# Mutations in an antibody Fv modelled against a DUF3870 protein

The target was a DUF3870 domain-containing protein from Clostridiaceae. The site was a largely helical surface, mixing hydrophobic patches with charged side chains and bordered by strands.

Target sequence: MKRNKIFVSGYAKLPGGITATEVYTEIAMTAVLDRVTGKIYEIECTLVTNTAREYIKKLLAGRNIKDIDDMVKDIADNYFGIAKKAIIASLTNCYERYILITKSGNEDK

Starting Fv sequences: VH: QVQLVQSGAEVKKPGASVKVSCKASGYTFTYYAMHWVRQAPGQGLEWMGYIDPEDGETKYAQNFQDRVTMTRDTSISTAYMELSRLRSDDTAVYYCARTGNYYQLGGPLLYWGQGTTVTVSS VL: DIVMSQSPSSLSASVGDRVTITCKSSQSIYDSLFGENALAWYQQKPGKSPKLLIYWWAILASGVPDRFSGSGSGTDFTLTISSLQPEDFATYYCQQWLDLTTFGQGTKLEIK

Computed backbone of the complex, before any changes:
């Protein structure tokens, strides 16, 4: 059996009032995926608190990166922290990296 | 199906204003930035700016900064672009276009409206 | 502002030809957060809205035939049509989105 686990990452900036002289805060979404099926074996987000990190991990792990729309909806509907947009953007960047690796083309939404 | 349906053609005099609407359907309106792009007859595409429909934040191209206003009404999933102090060289087709990625304000413009012709003549 | 310069401004070609169109950015358009160049290509036919062909400089948009491909590095980018079809006669635009958005001036592809 062929091993198809791959690592992808997606980065996003937190939105804020920080200007050109400010320190930017970035978050990373990192995932171990099945290259062929898109199954998410492991996923983690660099949020500050363990509660936030574990919430996102439990919400996403075991799902499929190809189901980006459903995962985004679940985050948008249930995550009420300031990092919501950055979490979604970083996850979307993981999805886009997966599409690039597989060259499947991006379906219209 | 994602659709962007724009308001109809407009004929204006120099010095007037025009407000073009773009009604979105088939997706969650607040998840994607809306861009406005114009094209003068026989010319290339010219980016005018974008609006984030979730909070109404805008960015405009510098040459439109003092004349353009982009707004939205989330209750009817509609974006608006208003251009004031019209000149004859504002004659163009005006497009709305949606980004392809959730919450990212820049990006490829995946869905385009049908275009709105604005003619400015004395 | 990042200027996008296309060449040629127009070209004539026959069905079946291999066609290349180039786009050069005045500075890097590499997005360090995604790790790819923030570039798209569009096709526009007269009287129609632009249609996205390629994004992230090399990814084919959904429904776009695989005779279209994107390549490049640094500040130099190329759209290639490997075997020109009658429906490919159009104007093509590149776009960067690293810093706001700017379009190239367009390349008109005409039938020879």

All structures and binding outcomes described here were computed, and none came from an assay. HC and LC mark the binder's heavy and light chains, each numbered sequentially, and residues without a chain label belong to the target.

In the starting model, CDR-H3 lay against the target helices around Val72, Ile88 and Thr92, while acidic residues of CDR-H2 paired with Lys84 and Lys85. CDR-L1 reached from the target strands at Tyr11, Lys13 and Glu26 to Arg97, and CDR-L2 touched Leu100. Each variant was made from, and compared with, the best design up to that point, called the reference.

1. Mutating LC Glu36 to Leu, in CDR-L1, greatly strengthened predicted binding. The glutamate had formed a salt bridge with target Arg97 and rested against Leu100. The leucine lay against Glu96 instead, and the pose shifted. HC Tyr31 gained a hydrogen bond to Asp77 and HC Asn101 one to Glu96, although HC Glu54 lost its salt bridge to Lys84. Removing a negative charge near Glu96 may have allowed a better overall fit, worth more than the lost ion pairs. This variant became the reference.

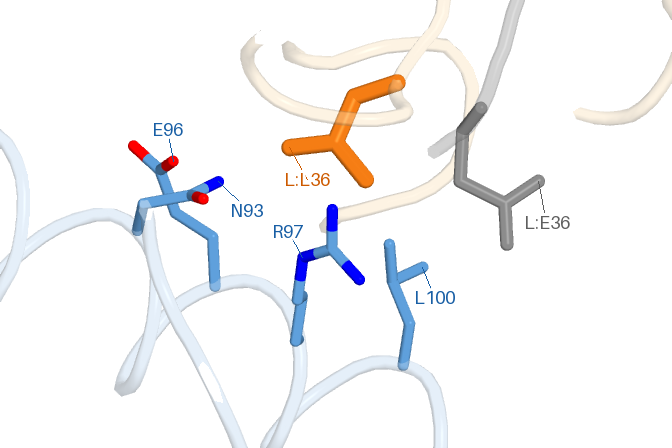
LC Glu36 to Leu, with the old side chain in gray, the new one in orange, and target Asn93, Glu96, Arg97 and Leu100 in blue. In every panel, a dashed line is a polar contact in that particular model; some don't hold up in repeat predictions, and the text doesn't count them.

2. The sequence containing HC Glu54 to Tyr in CDR-H2 and LC Trp56 to Ile in CDR-L2 was predicted to bind far more loosely. The tyrosine touched target Lys85 but could not replace the salt bridge. The isoleucine contacted Glu96 and Leu100 but lacked the indole NH that had donated a hydrogen bond to Glu96, and LC Leu36 and LC Ile59 also lost contact with that residue. Both mutations removed a polar interaction, so either could have been responsible.

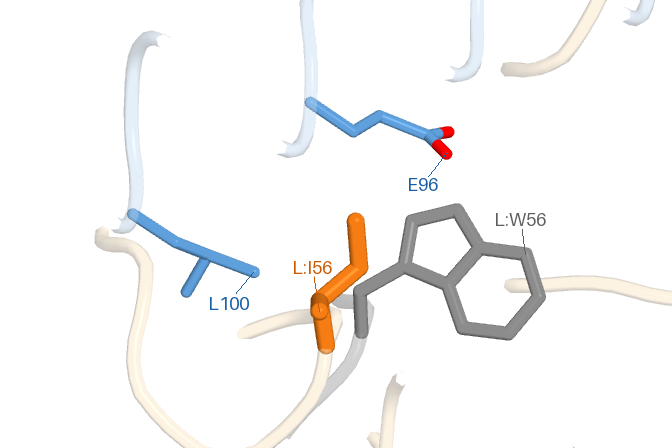
LC Trp56 to Ile, with target Glu96 and Leu100.

3. Relative to the reference, LC Leu33 to Phe in CDR-L1 and LC Ala58 to Ser in CDR-L2 made the Fv a much poorer predicted binder. The leucine had fitted against target Tyr11, Ala12, Lys13 and Glu26, whereas the alanine had only grazed Leu100, Lys103 and Asn106. The variant could not be placed reliably on the target, so there were no new contacts to explain the loss or to separate the mutations.

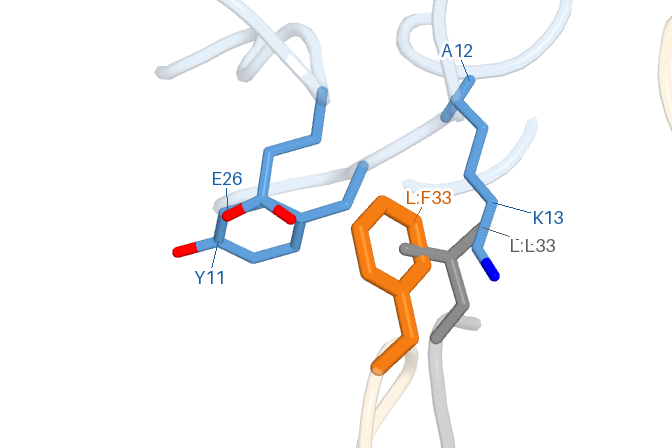
LC Leu33 to Phe, with target Tyr11, Ala12, Lys13 and Glu26.

4. The LC Ile59 to Asn variant, modelled with the target, appeared to be a far weaker binder. This CDR-L2 isoleucine had nestled against target Glu96, Ile99 and Leu100, and with asparagine no dependable pose emerged. The side chains are similar in size, which suggested that a polar amide was a poor substitute for hydrocarbon on this patch.

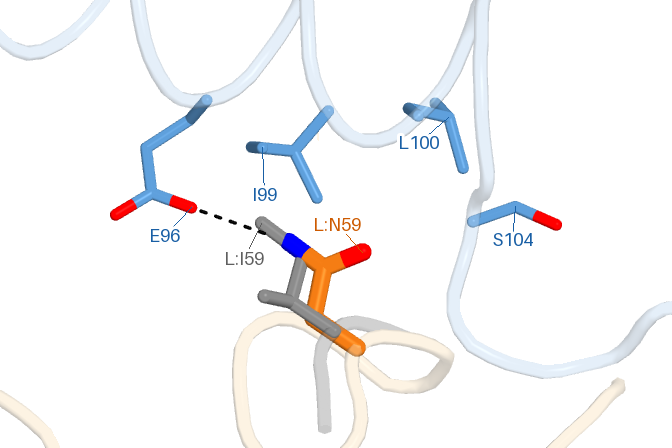
LC Ile59 to Asn, with target Glu96, Ile99, Leu100 and Ser104.

5. Following mutation of HC Tyr31 to Asn, in CDR-H1, predicted binding was essentially unaltered. The tyrosine had covered target Ala76 and hydrogen-bonded to Asp77, while the shorter asparagine made no persistent contact. Some CDR-H3 contacts with Lys84, Ile88 and Glu96 also disappeared. The contacts did not explain why this cost so little, and the reference kept its tyrosine.

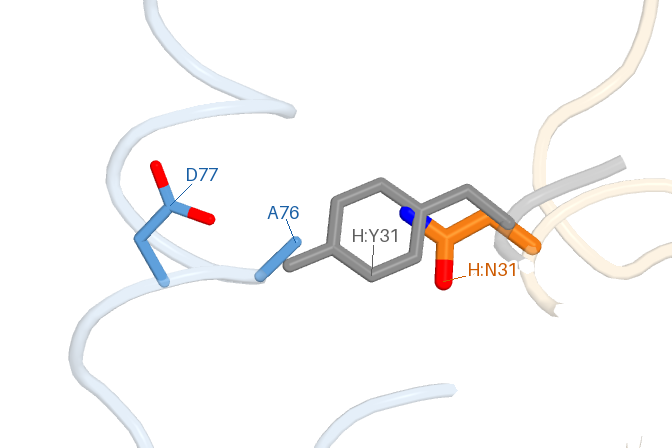
HC Tyr31 to Asn, with target Ala76 and Asp77.

6. For the variant with HC Tyr103 to Phe in CDR-H3 and LC Leu36 to Phe, the modelled interface bound worse. HC Phe103 kept the contacts with target Lys84, Lys85 and Ile88 and added Ala76, which HC Tyr102 no longer touched. LC Phe36 extended beyond Glu96 to Arg97 and Leu100. Broader contact thus brought no benefit. The missing hydroxyl or the bulkier LC side chain might have been at fault.

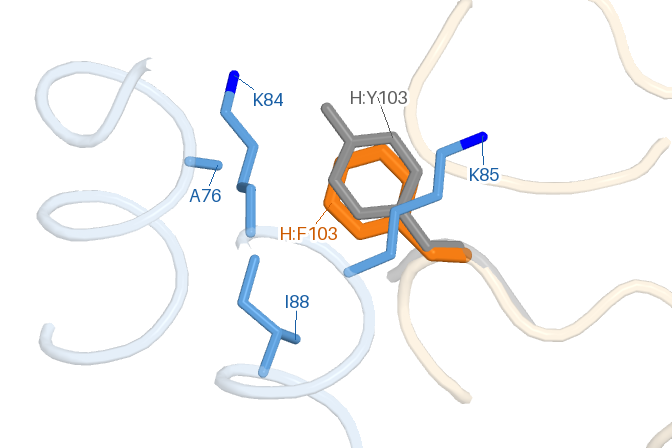
HC Tyr103 to Phe, with target Ala76, Lys84, Lys85 and Ile88.

7. Mutating LC Trp57 to Phe, in CDR-L2, weakened predicted binding. The tryptophan had leaned on target Leu100, but the phenylalanine held no steady contact. The reach of the larger ring was probably needed to cover that leucine.

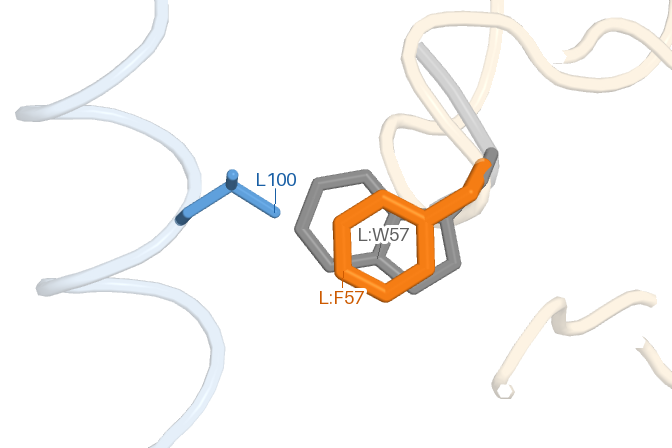
LC Trp57 to Phe, with target Leu100.

8. The sequence containing HC Gly100 to Lys in CDR-H3 and LC Phe34 to Tyr in CDR-L1 was predicted to bind more tightly. Where the glycine had made no lasting contact, the lysine formed a salt bridge with Glu107 in the target's acidic C-terminal tail. LC Tyr55 also gained a hydrogen bond to Glu107, and HC Asn101 regained an earlier contact with Thr92, while LC Ile59 lost Ile99. LC Tyr34 kept the phenylalanine's contacts, including main-chain hydrogen bonds to Asn93 and Arg97. Engaging the tail was a plausible source of the gain, though neither mutation was tested alone. Both were carried into the new reference.

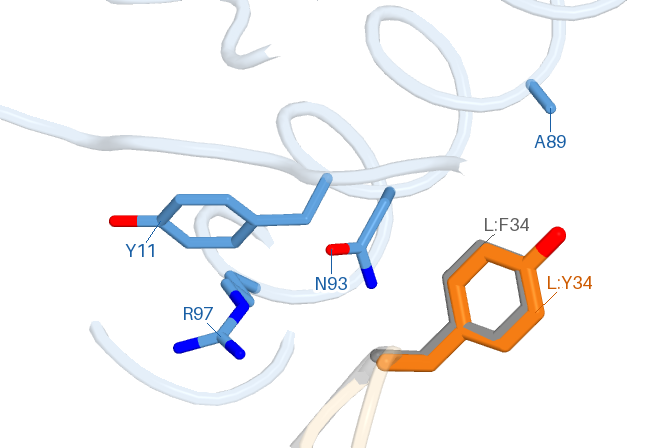
LC Phe34 to Tyr, with target Tyr11, Ala89, Asn93 and Arg97.

9. Relative to that reference, HC Tyr102 to Met in CDR-H3 and LC Tyr34 to Lys made the Fv a better predicted binder. The methionine retained contact with target Val72, Lys73 and Ala76 and also reached Ile88, perhaps because a flexible chain followed this surface better than a rigid ring. LC Lys34 still lay against Asn93 and made the same main-chain hydrogen bonds, which evidently required no aromatic side chain. The contributions could not be separated, and the variant with both became the reference.

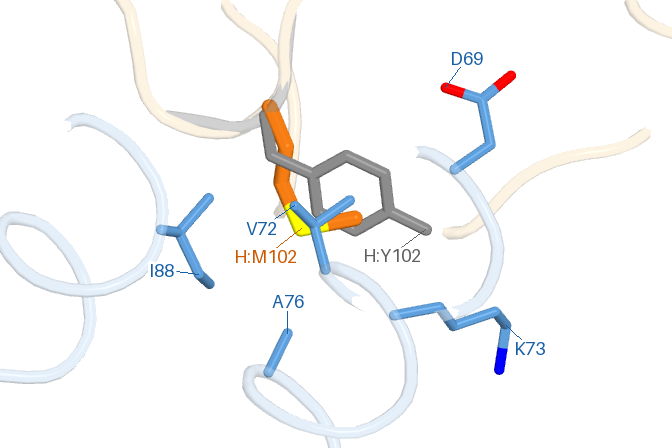
HC Tyr102 to Met, with target Asp69, Val72, Lys73, Ala76 and Ile88.

10. The variant with HC Tyr31 to Asp and LC Leu33 to Asp appeared, as modelled, to be a weaker binder. HC Asp31 lost the contacts with target Ala76 and Asp77, and HC Met102 slipped off Lys73. LC Asp33 gained a salt bridge to Lys13, but gave up Tyr11 and Ala12 and sat close to the like charge of Glu26. Repulsion and lost packing may have outweighed the new ion pair.

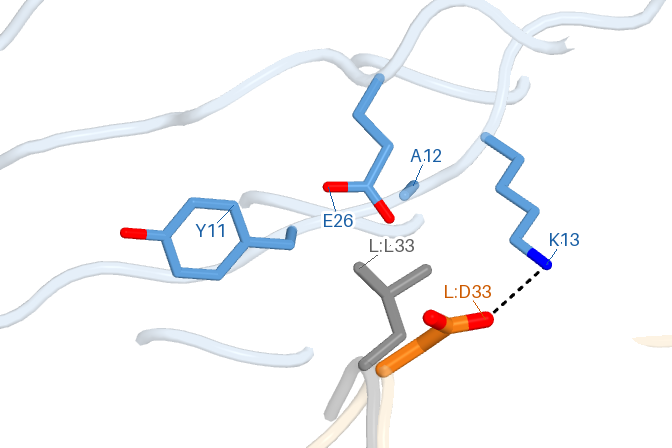
LC Leu33 to Asp, with target Tyr11, Ala12, Lys13 and Glu26.

11. Following HC Gln104 to Glu and HC Gly106 to Leu, both in CDR-H3, computed binding was about the same. The glutamine had only brushed target Thr92 and Glu96, and the glutamate settled against Ala89 without forming a salt bridge. Neither glycine nor leucine at HC position 106 engaged the target consistently. Both positions seemed peripheral, and neither mutation was kept.

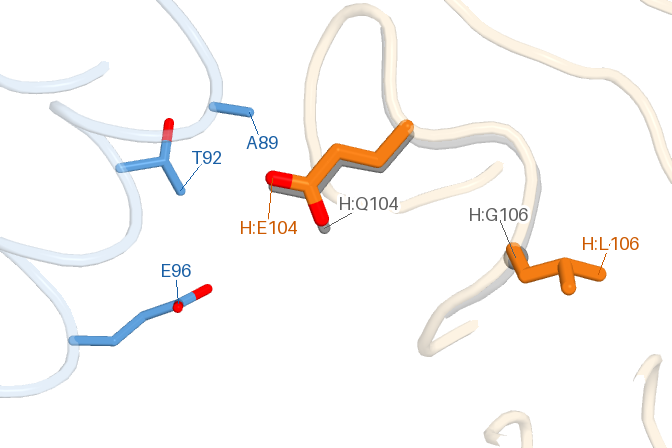
HC Gln104 to Glu and HC Gly106 to Leu, with target Ala89, Thr92 and Glu96.

12. For the variant with HC Tyr31 to Ser and LC Leu33 to Ala, the interface was predicted to bind worse. The serine made no stable contact, the alanine merely skimmed the strand patch that leucine had covered, and HC Met102 again lost target Lys73. Since HC Tyr31 had proved replaceable in an earlier reference, shortening LC Leu33 was the likelier cause, although it was not isolated.

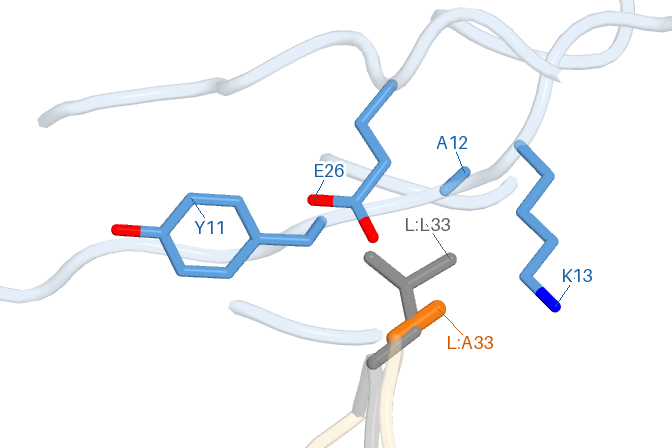
LC Leu33 to Ala, with target Tyr11, Ala12, Lys13 and Glu26.

13. Mutating LC Ala58 to Asn greatly weakened predicted binding. The alanine had lightly touched target Leu100, Ser104 and Gly105, and the asparagine grazed only Leu100. HC Lys100 and LC Tyr55 both lost their hold on Glu107, and a new main-chain hydrogen bond from LC Gly35 to Arg97 did not compensate. A small residue here probably left room for the target's tail to lie against the Fv.

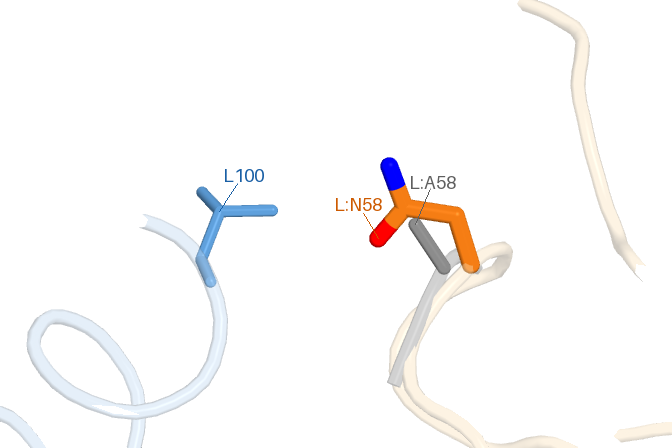
LC Ala58 to Asn, with target Leu100.

14. The sequence containing HC Thr28 to Glu, in CDR-H1, was predicted to bind about as tightly as the reference. Both side chains made only glancing contact with target Lys73. The added charge produced no salt bridge, perhaps because it stayed solvated at the rim, and the threonine was retained.

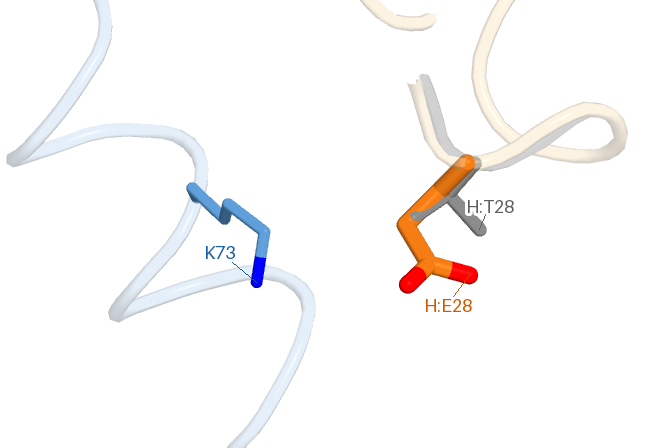
HC Thr28 to Glu, with target Lys73.

15. Relative to the reference, the framework mutation LC Tyr55 to Arg made the Fv a poorer predicted binder. The tyrosine had lain against target Glu107 and hydrogen-bonded to it, whereas the arginine paired with Glu96. LC Ile59 regained Ile99, but LC Leu36 lost Glu96, LC Leu60 lost its packing against Asn106, and LC Ser62 lost its main-chain hydrogen bond to Glu107. The new salt bridge apparently did not repay the looser hold on the tail.

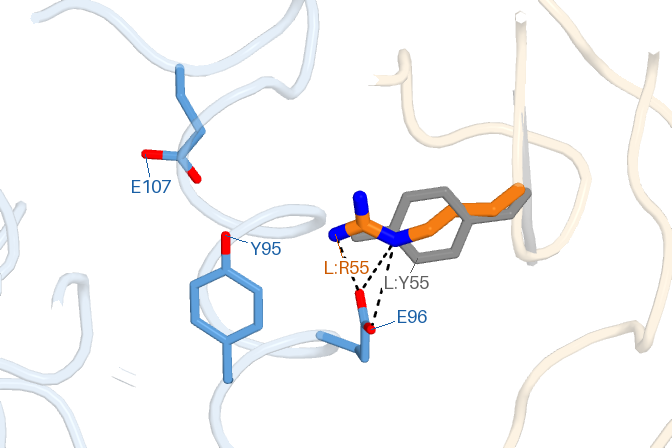
LC Tyr55 to Arg, with target Tyr95, Glu96 and Glu107.

The best design overall was variant 9, which was predicted to bind far better than the start. It carried HC Gly100 to Lys, HC Tyr102 to Met, LC Phe34 to Lys and LC Glu36 to Leu.

Final Fv sequences: VH: QVQLVQSGAEVKKPGASVKVSCKASGYTFTYYAMHWVRQAPGQGLEWMGYIDPEDGETKYAQNFQDRVTMTRDTSISTAYMELSRLRSDDTAVYYCARTKNMYQLGGPLLYWGQGTTVTVSS VL: DIVMSQSPSSLSASVGDRVTITCKSSQSIYDSLKGLNALAWYQQKPGKSPKLLIYWWAILASGVPDRFSGSGSGTDFTLTISSLQPEDFATYYCQQWLDLTTFGQGTKLEIK

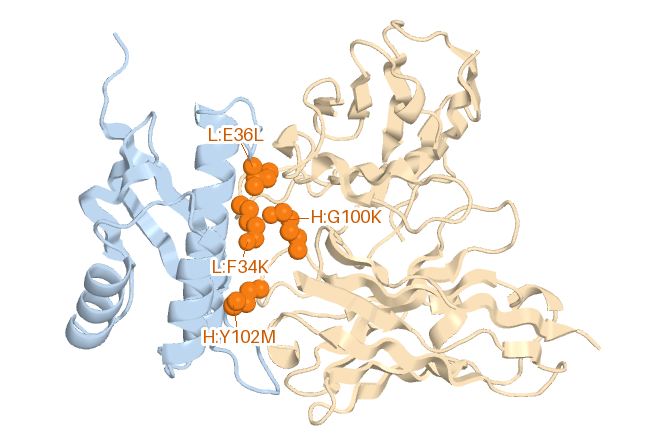
The final complex, with the target in pale blue, the binder in pale orange, and side chains that differ from the start as orange spheres.

Around target Glu96 and Leu100, the predictions favored hydrophobic side chains: LC Leu36 in place of an acid, with LC Trp57 and LC Ile59 retained, and probably LC Trp56 for its hydrogen bond. At the acidic tail they favored LC Tyr55, a small LC Ala58 and, apparently, a positive charge at HC position 100. Paired mutations pointed less directly to a medium-sized aliphatic residue like LC Leu33 on the strands, a flexible hydrophobic HC Met102 and an aromatic HC Tyr103 near Ile88, and an acidic HC Glu54 opposite Lys85. LC position 34 hydrogen-bonded through its main chain with each side chain tried, and HC positions 28, 31, 104 and 106 tolerated at least some change. The predictions argued against shrinking the hydrophobic contacts or making them polar, crowding the tail, and adding a salt bridge at the expense of established packing.